Our target is a DUF6314 domain-containing protein from Pseudonocardiaceae, with this sequence: MQYWPVPDLAAYFGGAWRLDREIRTADGDPAGEVTGTATFTEAGGVLVYHEEGELRLGGYTGPVTRTLHYRPAGPGRAAVHFDHGGFFHDLDLRTGHWTADHPCRADFYRGEYCVTGAARWRQEWAVRGPAKDHVIVSRFTR

We start from this minibinder: MTLEEEVEKLTPEQLKQFLREVYERFGSYMKLEDLEKMSIKDFVKFFHFFYRSDAEEEVKELARELR

Predicted complex (target, then binder):
């Protein structure tokens, strides 16, 4: 797979993206989906990620949001934090590909970023824990 | 007893209080009013996908205390 290098996170990510997210069980069965918009906005030296979408999960359909802070840590690099400050994972997209781990108490999250074009990237998160075993794939286009 | 079984035993008034406490303690990917629109089955599914696993024991105990 050839990836699209991202030496400047703000230049690549800044602005709005279409978000298409799938949630799958460990068996690969579809469990839910989110469609919507994600934005990266530069504020005070931080890239603020904000998504707004519609969740479909079982019989439920309704709005969801999520905010993350991408704190720059050098060319193509960031420390990603939750909205309330806790550390989520590191990021280095100088090659356009990155894997990250996030241990969260009894759960474990393994993430992968794939940048595949000037306006196309995705994340995949494998989530495992006592009550969890699923994969979340998020695709971003513009 | 499963989270679904514990929550199903709540009266409508107790369920409202339960969801408010979950919203307040664990944050939410949606507004409380939208969380309150979920069926119990959908709430449990949502909880398992979006909340940390060790929160489940905390919320089961909460459901028991409200009964």
């Amino acid at each position: 797979m050839q990836y699209w290098p991202v030496p400047d996170l703000a230049a690549y990510f800044g602005g709005a993206w279409r978000l298409d997210r799938e949630i799958r069980t460990a068996d690969g069965d579809p469990a839910g989906e989110v469609t919507g918009t994600a934005t990266f906005t530069e504020a005070g030296g931080v890239l603020v990620y904000h998504e707004e979408g519609e969740l479909r999960l079982g019989g439920y359909t309704g709005p969801v949001t999520r905010t993350l802070h991408y704190r720059p840590a050098g060319p193509g690099r960031a420390a990603v934090h939750f909205d309330h400050g806790g550390f989520f994972h590191d990021l280095d997209l100088r090659t356009g590909h990155w894997t990250a781990d996030h241990p969260c108490r009894a759960d474990f999250y393994r993430g992968e970023y794939c940048v595949t074009g000037a306006a196309r990237w995705r994340q995949e998160w494998a989530v495992r824990g006592p009550a969890k075993d699923h994969v979340i794939v998020s695709r971003f286009t513009r | 007893m499963t989270l679904e079984e514990e929550v199903e035993k709540l009266t409508p008034e107790q369920l409202k209080q339960f969801l408010r406490e979950v919203y307040e303690r664990f944050g939410s990917y949606m507004k409380l009013e939208d969380l309150e629109k979920m069926s119990i089955k959908d709430f449990v599914k949502f909880f398992h996908f979006f909340y940390r696993s060790d929160a489940e024991e905390e919320v089961k105990e909460l459901a028991r205390e409200l009964r």

Every structure and binding effect here is a model's prediction, and none has been measured.

Against the starting design, our first template, D42->Y with S53->Y is predicted to make a poorer binder. In the template, binder D42 hydrogen-bonds to the backbone of target G59 and Y60, while binder S53 bonds to target D107 and rests against P130. With the tyrosines, the binder cannot be placed reliably. Large rings may not fit where short polar groups did, though we can't separate the two mutations.

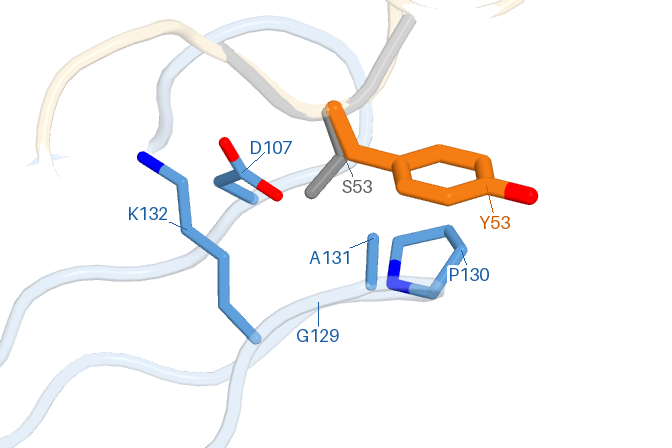
S53->Y laid onto the template's pose near target D107 and P130, with the old side chain gray, the new one orange and target residues blue. Each close-up shows one of several predicted models, with close polar atoms joined by dashes; a bond that most other predictions lack is treated as absent in the text.

For the variant with D34->L and Y51->R, we'd expect weaker binding than the template's. Binder D34 lies against target P63, and binder Y51 uses its backbone to bond to target K132. Both contacts could in principle survive these mutations, but the variant has no dependable pose, so the cause stays open.

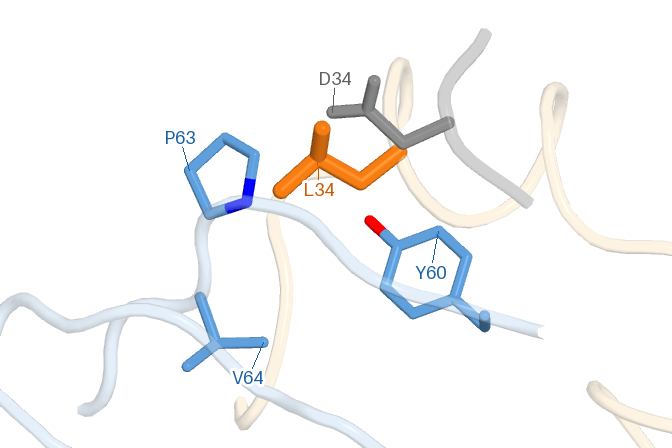
D34->L beside target Y60, P63 and V64.

With D42->G and E56->S, predicted binding comes out weaker than for the template. Glycine removes the carboxylate that binder D42 offers to the target backbone at G59 and Y60, whereas binder E56 only grazes target A131. That makes position 42 the likelier suspect, but we have no trustworthy complex to check.

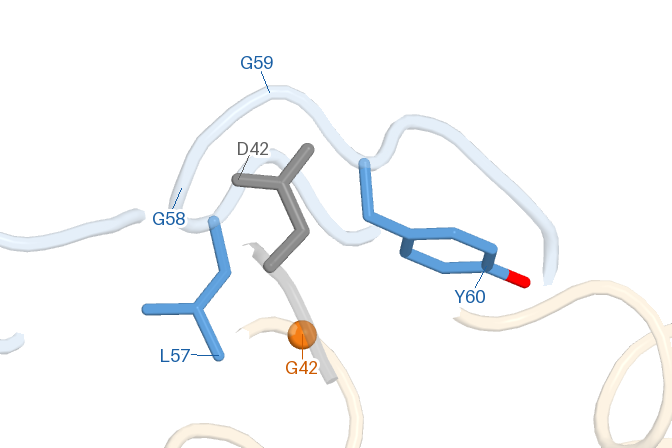
D42->G beside target L57, G58, G59 and Y60.

With F46->N, F49->I and R52->E, the modelled association with the target seems to deteriorate. The template's F46 and F49 cover a largely hydrophobic target patch including I23, L55 and L57, and its R52 lies against target R105. The variant finds no convincing placement. A polar asparagine may suit that patch badly, though any of these mutations could contribute.

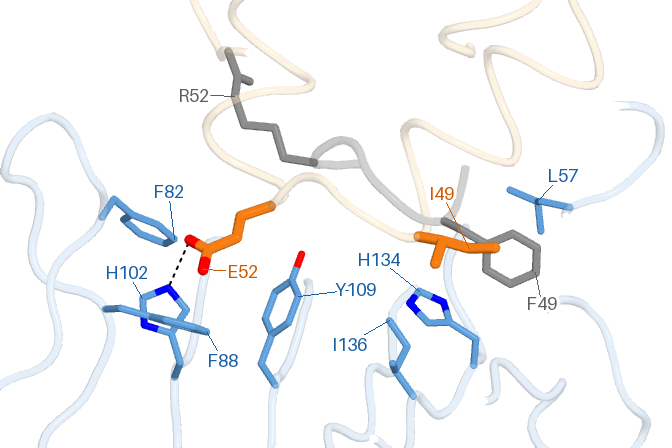
F49->I and R52->E, with target residues including L57, Y109, H134 and I136.

When you put S28->G and R52->S into the binder, predicted affinity rises sharply. Binder S28 has no lasting contact, but the glycine makes a backbone hydrogen bond to target T65. Binder R52 holds a positive charge beside target R105, whereas the serine just brushes target C104, D107, Y109 and K132. Binder H48 also engages target K132, although binder F46 leaves target L57. Less repulsion and a more adaptable loop may both help. This variant becomes the template.

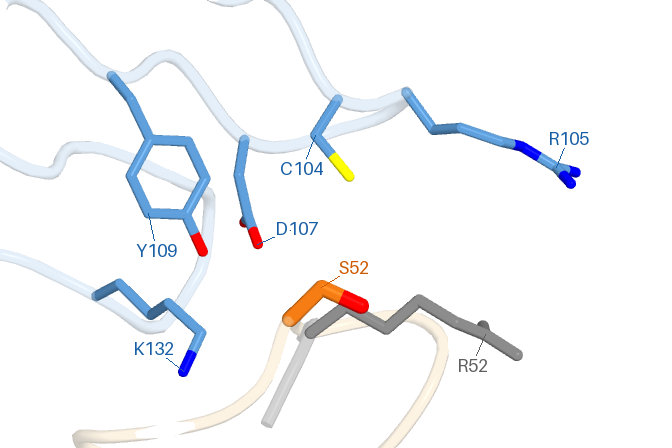
R52->S among target C104, R105, D107, Y109 and K132.

Against this new template, Y29->Q, F47->W and E56->D are predicted to leave us a much poorer binder. Binder Q29 keeps the backbone bond to target T65 but loses the tyrosine's contact with target R66. The shorter D56 gives up a salt bridge to target K132, W47 loses a faint contact there, and binder H48 lets go as well. Loosening the hold on that lysine plausibly explains part of the drop.

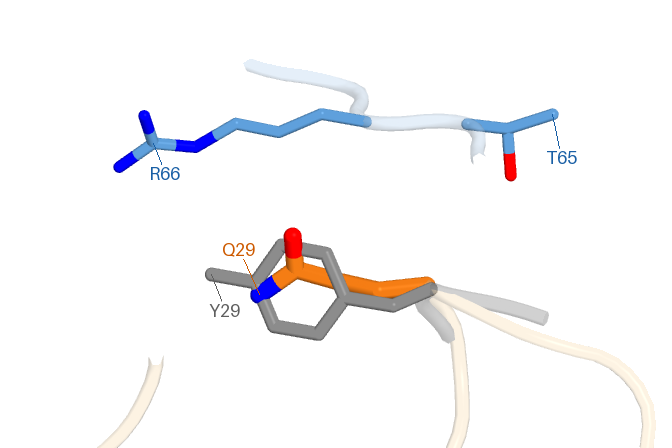
Y29->Q beside target T65 and R66.

For the variant with L35->M and H48->N, we'd expect stronger binding than the template's. Binder position 35 makes no persistent contact either way. N48 loses the histidine's packing against target K132, keeps the backbone bond, and adds a hydrogen bond to the backbone of target A131, a natural job for a small amide. Binder S53 settles against target P130, while binder F50 leaves target I23 and L55. The added bond may explain the gain, and we carry both mutations forward.

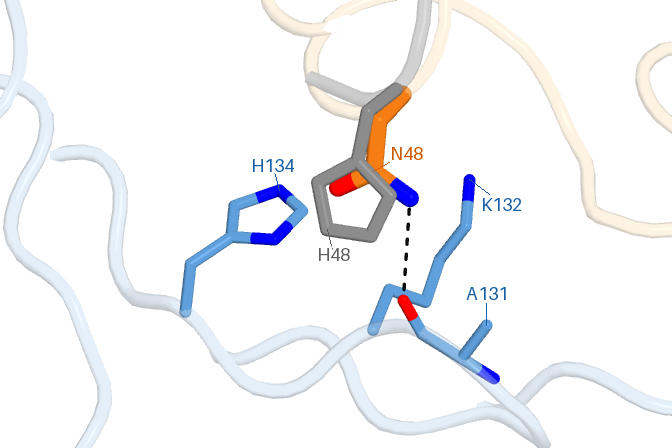
H48->N near target A131, K132 and H134.

With D54->E and A55->V, computed binding comes out weaker than for the template. Binder E54 preserves the salt bridge to target R105, and position 55 has no regular partner before or after. Binder S53 slips off target P130, but otherwise the contacts explain little.

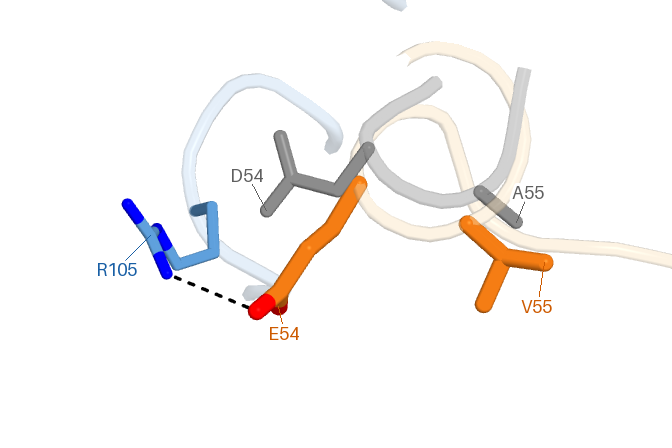
D54->E and A55->V, shown with target R105.

With K45->E and N48->F, the predicted association seems to deteriorate badly. Binder position 45 still leans on target L57, with its charge reversed. F48 lies against target A131 and K132, but its ring cannot make the asparagine's hydrogen bond to A131, and binder E56 loses its salt bridge to K132. Binder F50 regains its hydrophobic contacts, which apparently doesn't compensate.

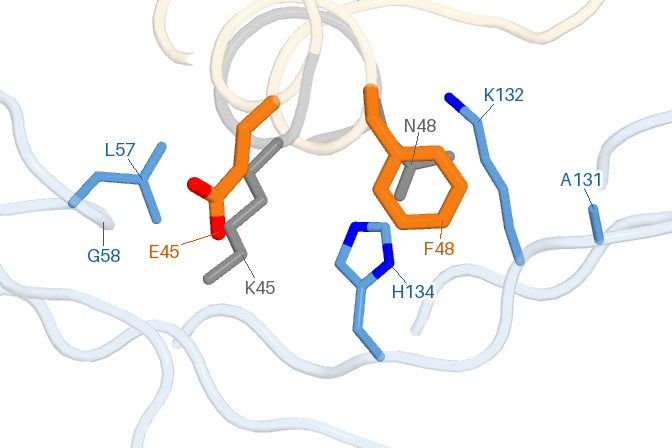
N48->F and K45->E near target L57, A131 and K132.

When you put D34->G and K45->R into the binder, modelled affinity falls steeply. Binder position 34 trades packing against target P63 for a backbone bond to target Y60, and R45 only skims target L57, where the lysine sat firmly. Binder D42 also loses its hold on Y60. Glycine may loosen its helix, or arginine may fit poorly; this pair can't tell us which.

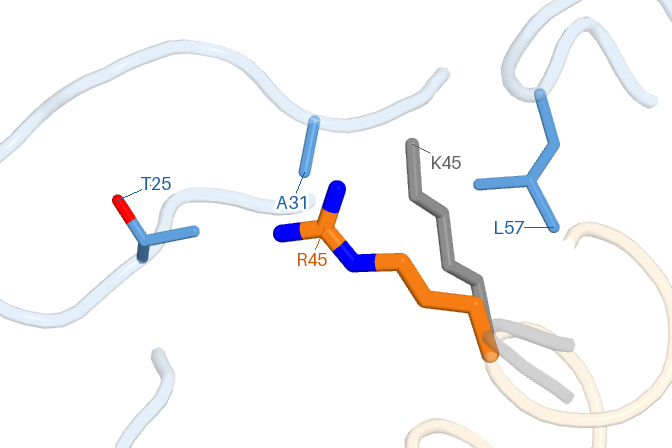
K45->R near target T25, A31 and L57.

Against the template, Y23->D, F46->Y and F49->I are predicted to give a better binder. Binder position 23 stays off the interface, and Y46 keeps a ring against target L55. I49 retains target I23, gives up the phenylalanine's packing against target A31, L57 and H134, and makes a backbone bond to H134. Meanwhile, binder Y29 gains hydrogen bonds to target R21 and E51 and contact with V64, suggesting that the binder seats itself differently. All three mutations enter the template, sharing the credit.

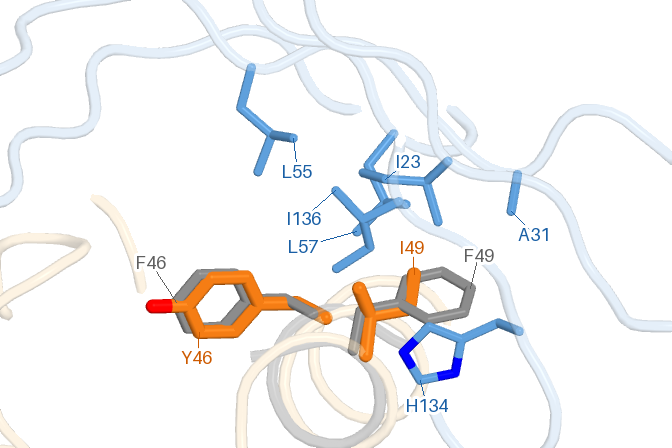
F49->I and F46->Y near target I23, L55, L57 and H134.

For the variant with K9->Q and D54->E, we'd expect binding on par with the template's. Binder position 9 doesn't engage the target, and either acid at 54 pairs with target R105. This hints that A55->V was the trouble earlier, although the template has since changed.

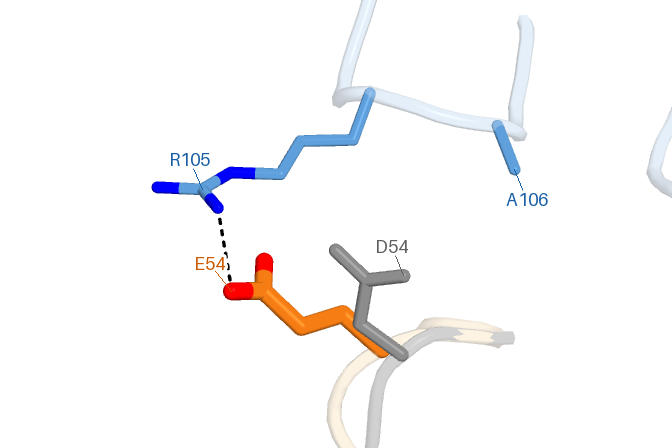
D54->E beside target R105 and A106.

With S53->T and D54->E, predicted binding comes out about equal to the template's. Threonine keeps a hydroxyl, and binder position 53 retains its bonds to target D107 and its contact with P130. Binder E54 here hardly reaches target R105, so that salt bridge may be dispensable. We keep our template.

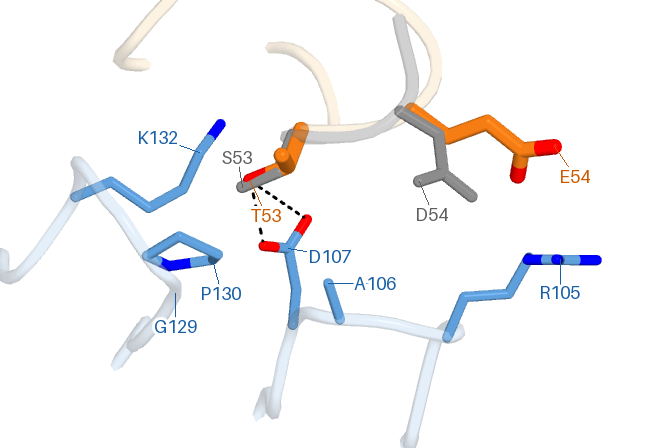
S53->T and D54->E near target R105, D107 and P130.

With F47->M and S53->T, the computed association seems to hold. Binder M47 brushes target K132, where the phenylalanine had no stable contact. Binder T53 keeps the serine's interactions and adds target A106, while binder F50 loses target I23. These small shifts appear to balance, and neither mutation is kept.

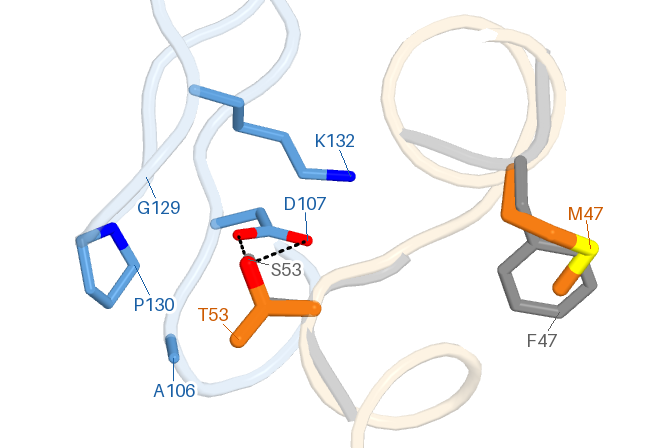
S53->T and F47->M near target A106, D107, P130 and K132.

When you put Y29->S and F50->H into the binder, expected affinity falls. Binder S29 keeps the backbone bond to target T65, but loses the tyrosine's packing and its bonds to target R21 and E51. Binder F50 rests on target I23 and L55 in this template, and the more polar histidine holds neither. Either loss could matter.

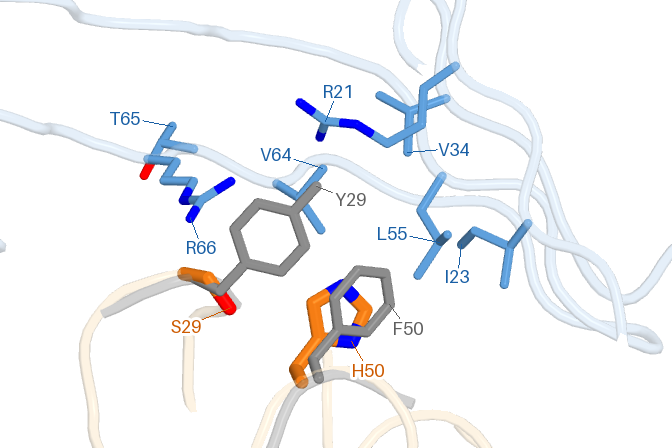
Y29->S and F50->H with target R21, I23, L55 and T65.

Against the template, M38->W with Y46->E is predicted to make a far poorer binder. Binder M38 sits against target Y60 and binder Y46 against target L55, and the variant has no reliable bound arrangement. Tryptophan may crowd the first site, and a charge beside the leucine would probably be costly to bury.

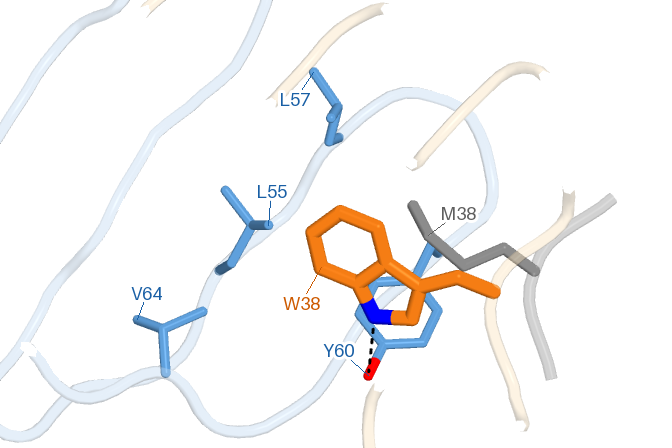
M38->W near target L55, L57, Y60 and V64.

For the variant with M30->T and S52->W, we'd expect much weaker binding than the template's. Binder T30 loses the methionine's contact with target Y60 and only grazes P63 and V64. Binder W52 presses against target C104 and R105, where the serine sat lightly, while binder N48 loses its bond to target A131 and binder E56 its bridge to target K132. The added bulk may displace those neighbours.

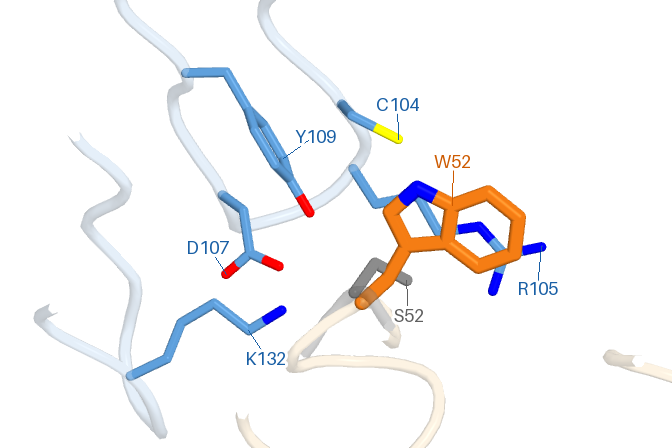
S52->W among target C104, R105, D107, Y109 and K132.

With R25->E, S53->T and D54->E, modelled binding comes out level with the template, which stays in place. Binder position 25 has no settled contact with either charge. Binder T53 still bonds to target D107 and E54 still pairs with target R105, so this stretch again seems to tolerate conservative mutations.

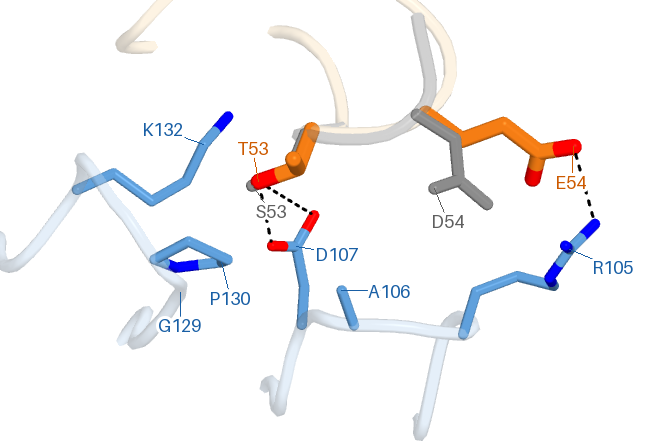
S53->T and D54->E beside target R105, A106, D107 and P130.

With K45->E, D54->E and E56->I, the predicted association seems to deteriorate. Binder E45 stays against target L57, and E54 touches target R105 without the salt bridge. Isoleucine cannot replace the charge pairing of binder E56 with target K132, and binder N48 loses its bond to target A131. That points again to the region around K132, though the charge reversal at 45 may also contribute.

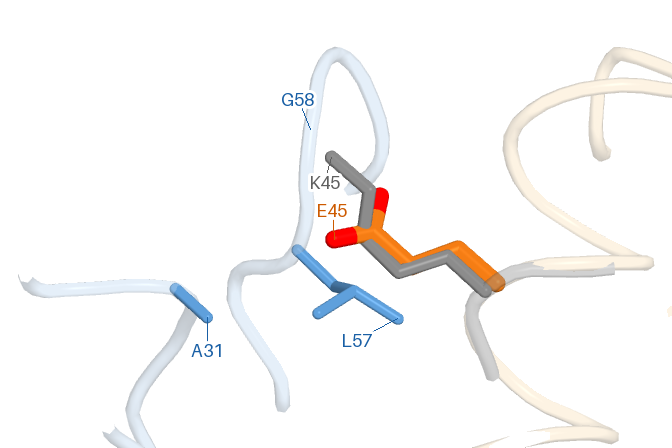
K45->E near target A31, L57 and G58.

The best design overall, then, carries Y23->D, S28->G, L35->M, F46->Y, H48->N, F49->I and R52->S. It has a confidently modelled interface and is predicted to bind far better than the starting design.

Here is its sequence: MTLEEEVEKLTPEQLKQFLREVDERFGGYMKLEDMEKMSIKDFVKYFNIFYSSDAEEEVKELARELR

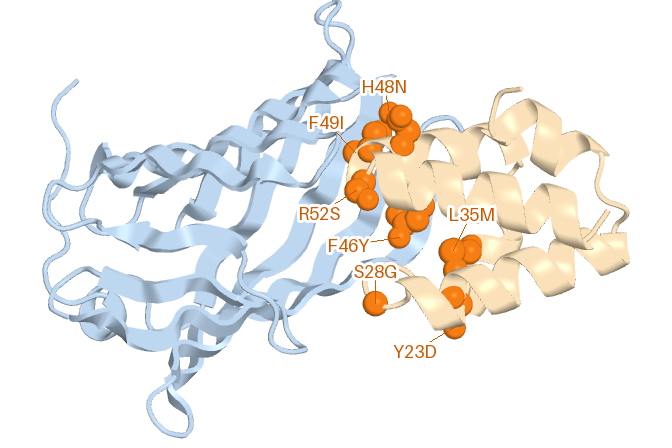
The whole final complex, with the target pale blue, the binder pale orange and side chains that differ from the start as orange spheres.

So what does this target want? Most mutations came in groups, so the preferences at single positions are inferences. The predictions favor glycine at binder position 28 and tyrosine at 29, pairing with the backbone of target T65 and reaching target R21 and E51. Around target Y60, they favor the binder's methionines at 30 and 38 and an aspartate at 42 to bond with the target backbone, with binder D34 against target P63. Over target I23, L55 and L57, they favor lysine at 45, aromatic rings at 46 and 50, and isoleucine at 49.

On the polar side, the predictions favor asparagine at binder position 48 and glutamate at 56 to hold target A131 and K132, helped by the backbone of binder Y51. They also favor a small, uncharged residue at 52, serine or threonine at 53 for target D107, and either acid at 54 near target R105. They argue against bulk or positive charge at 52, large rings at 38, 42, 48 or 53, glycine at 34 or 42, small polar or charged groups at 46, and losing the salt bridge to target K132.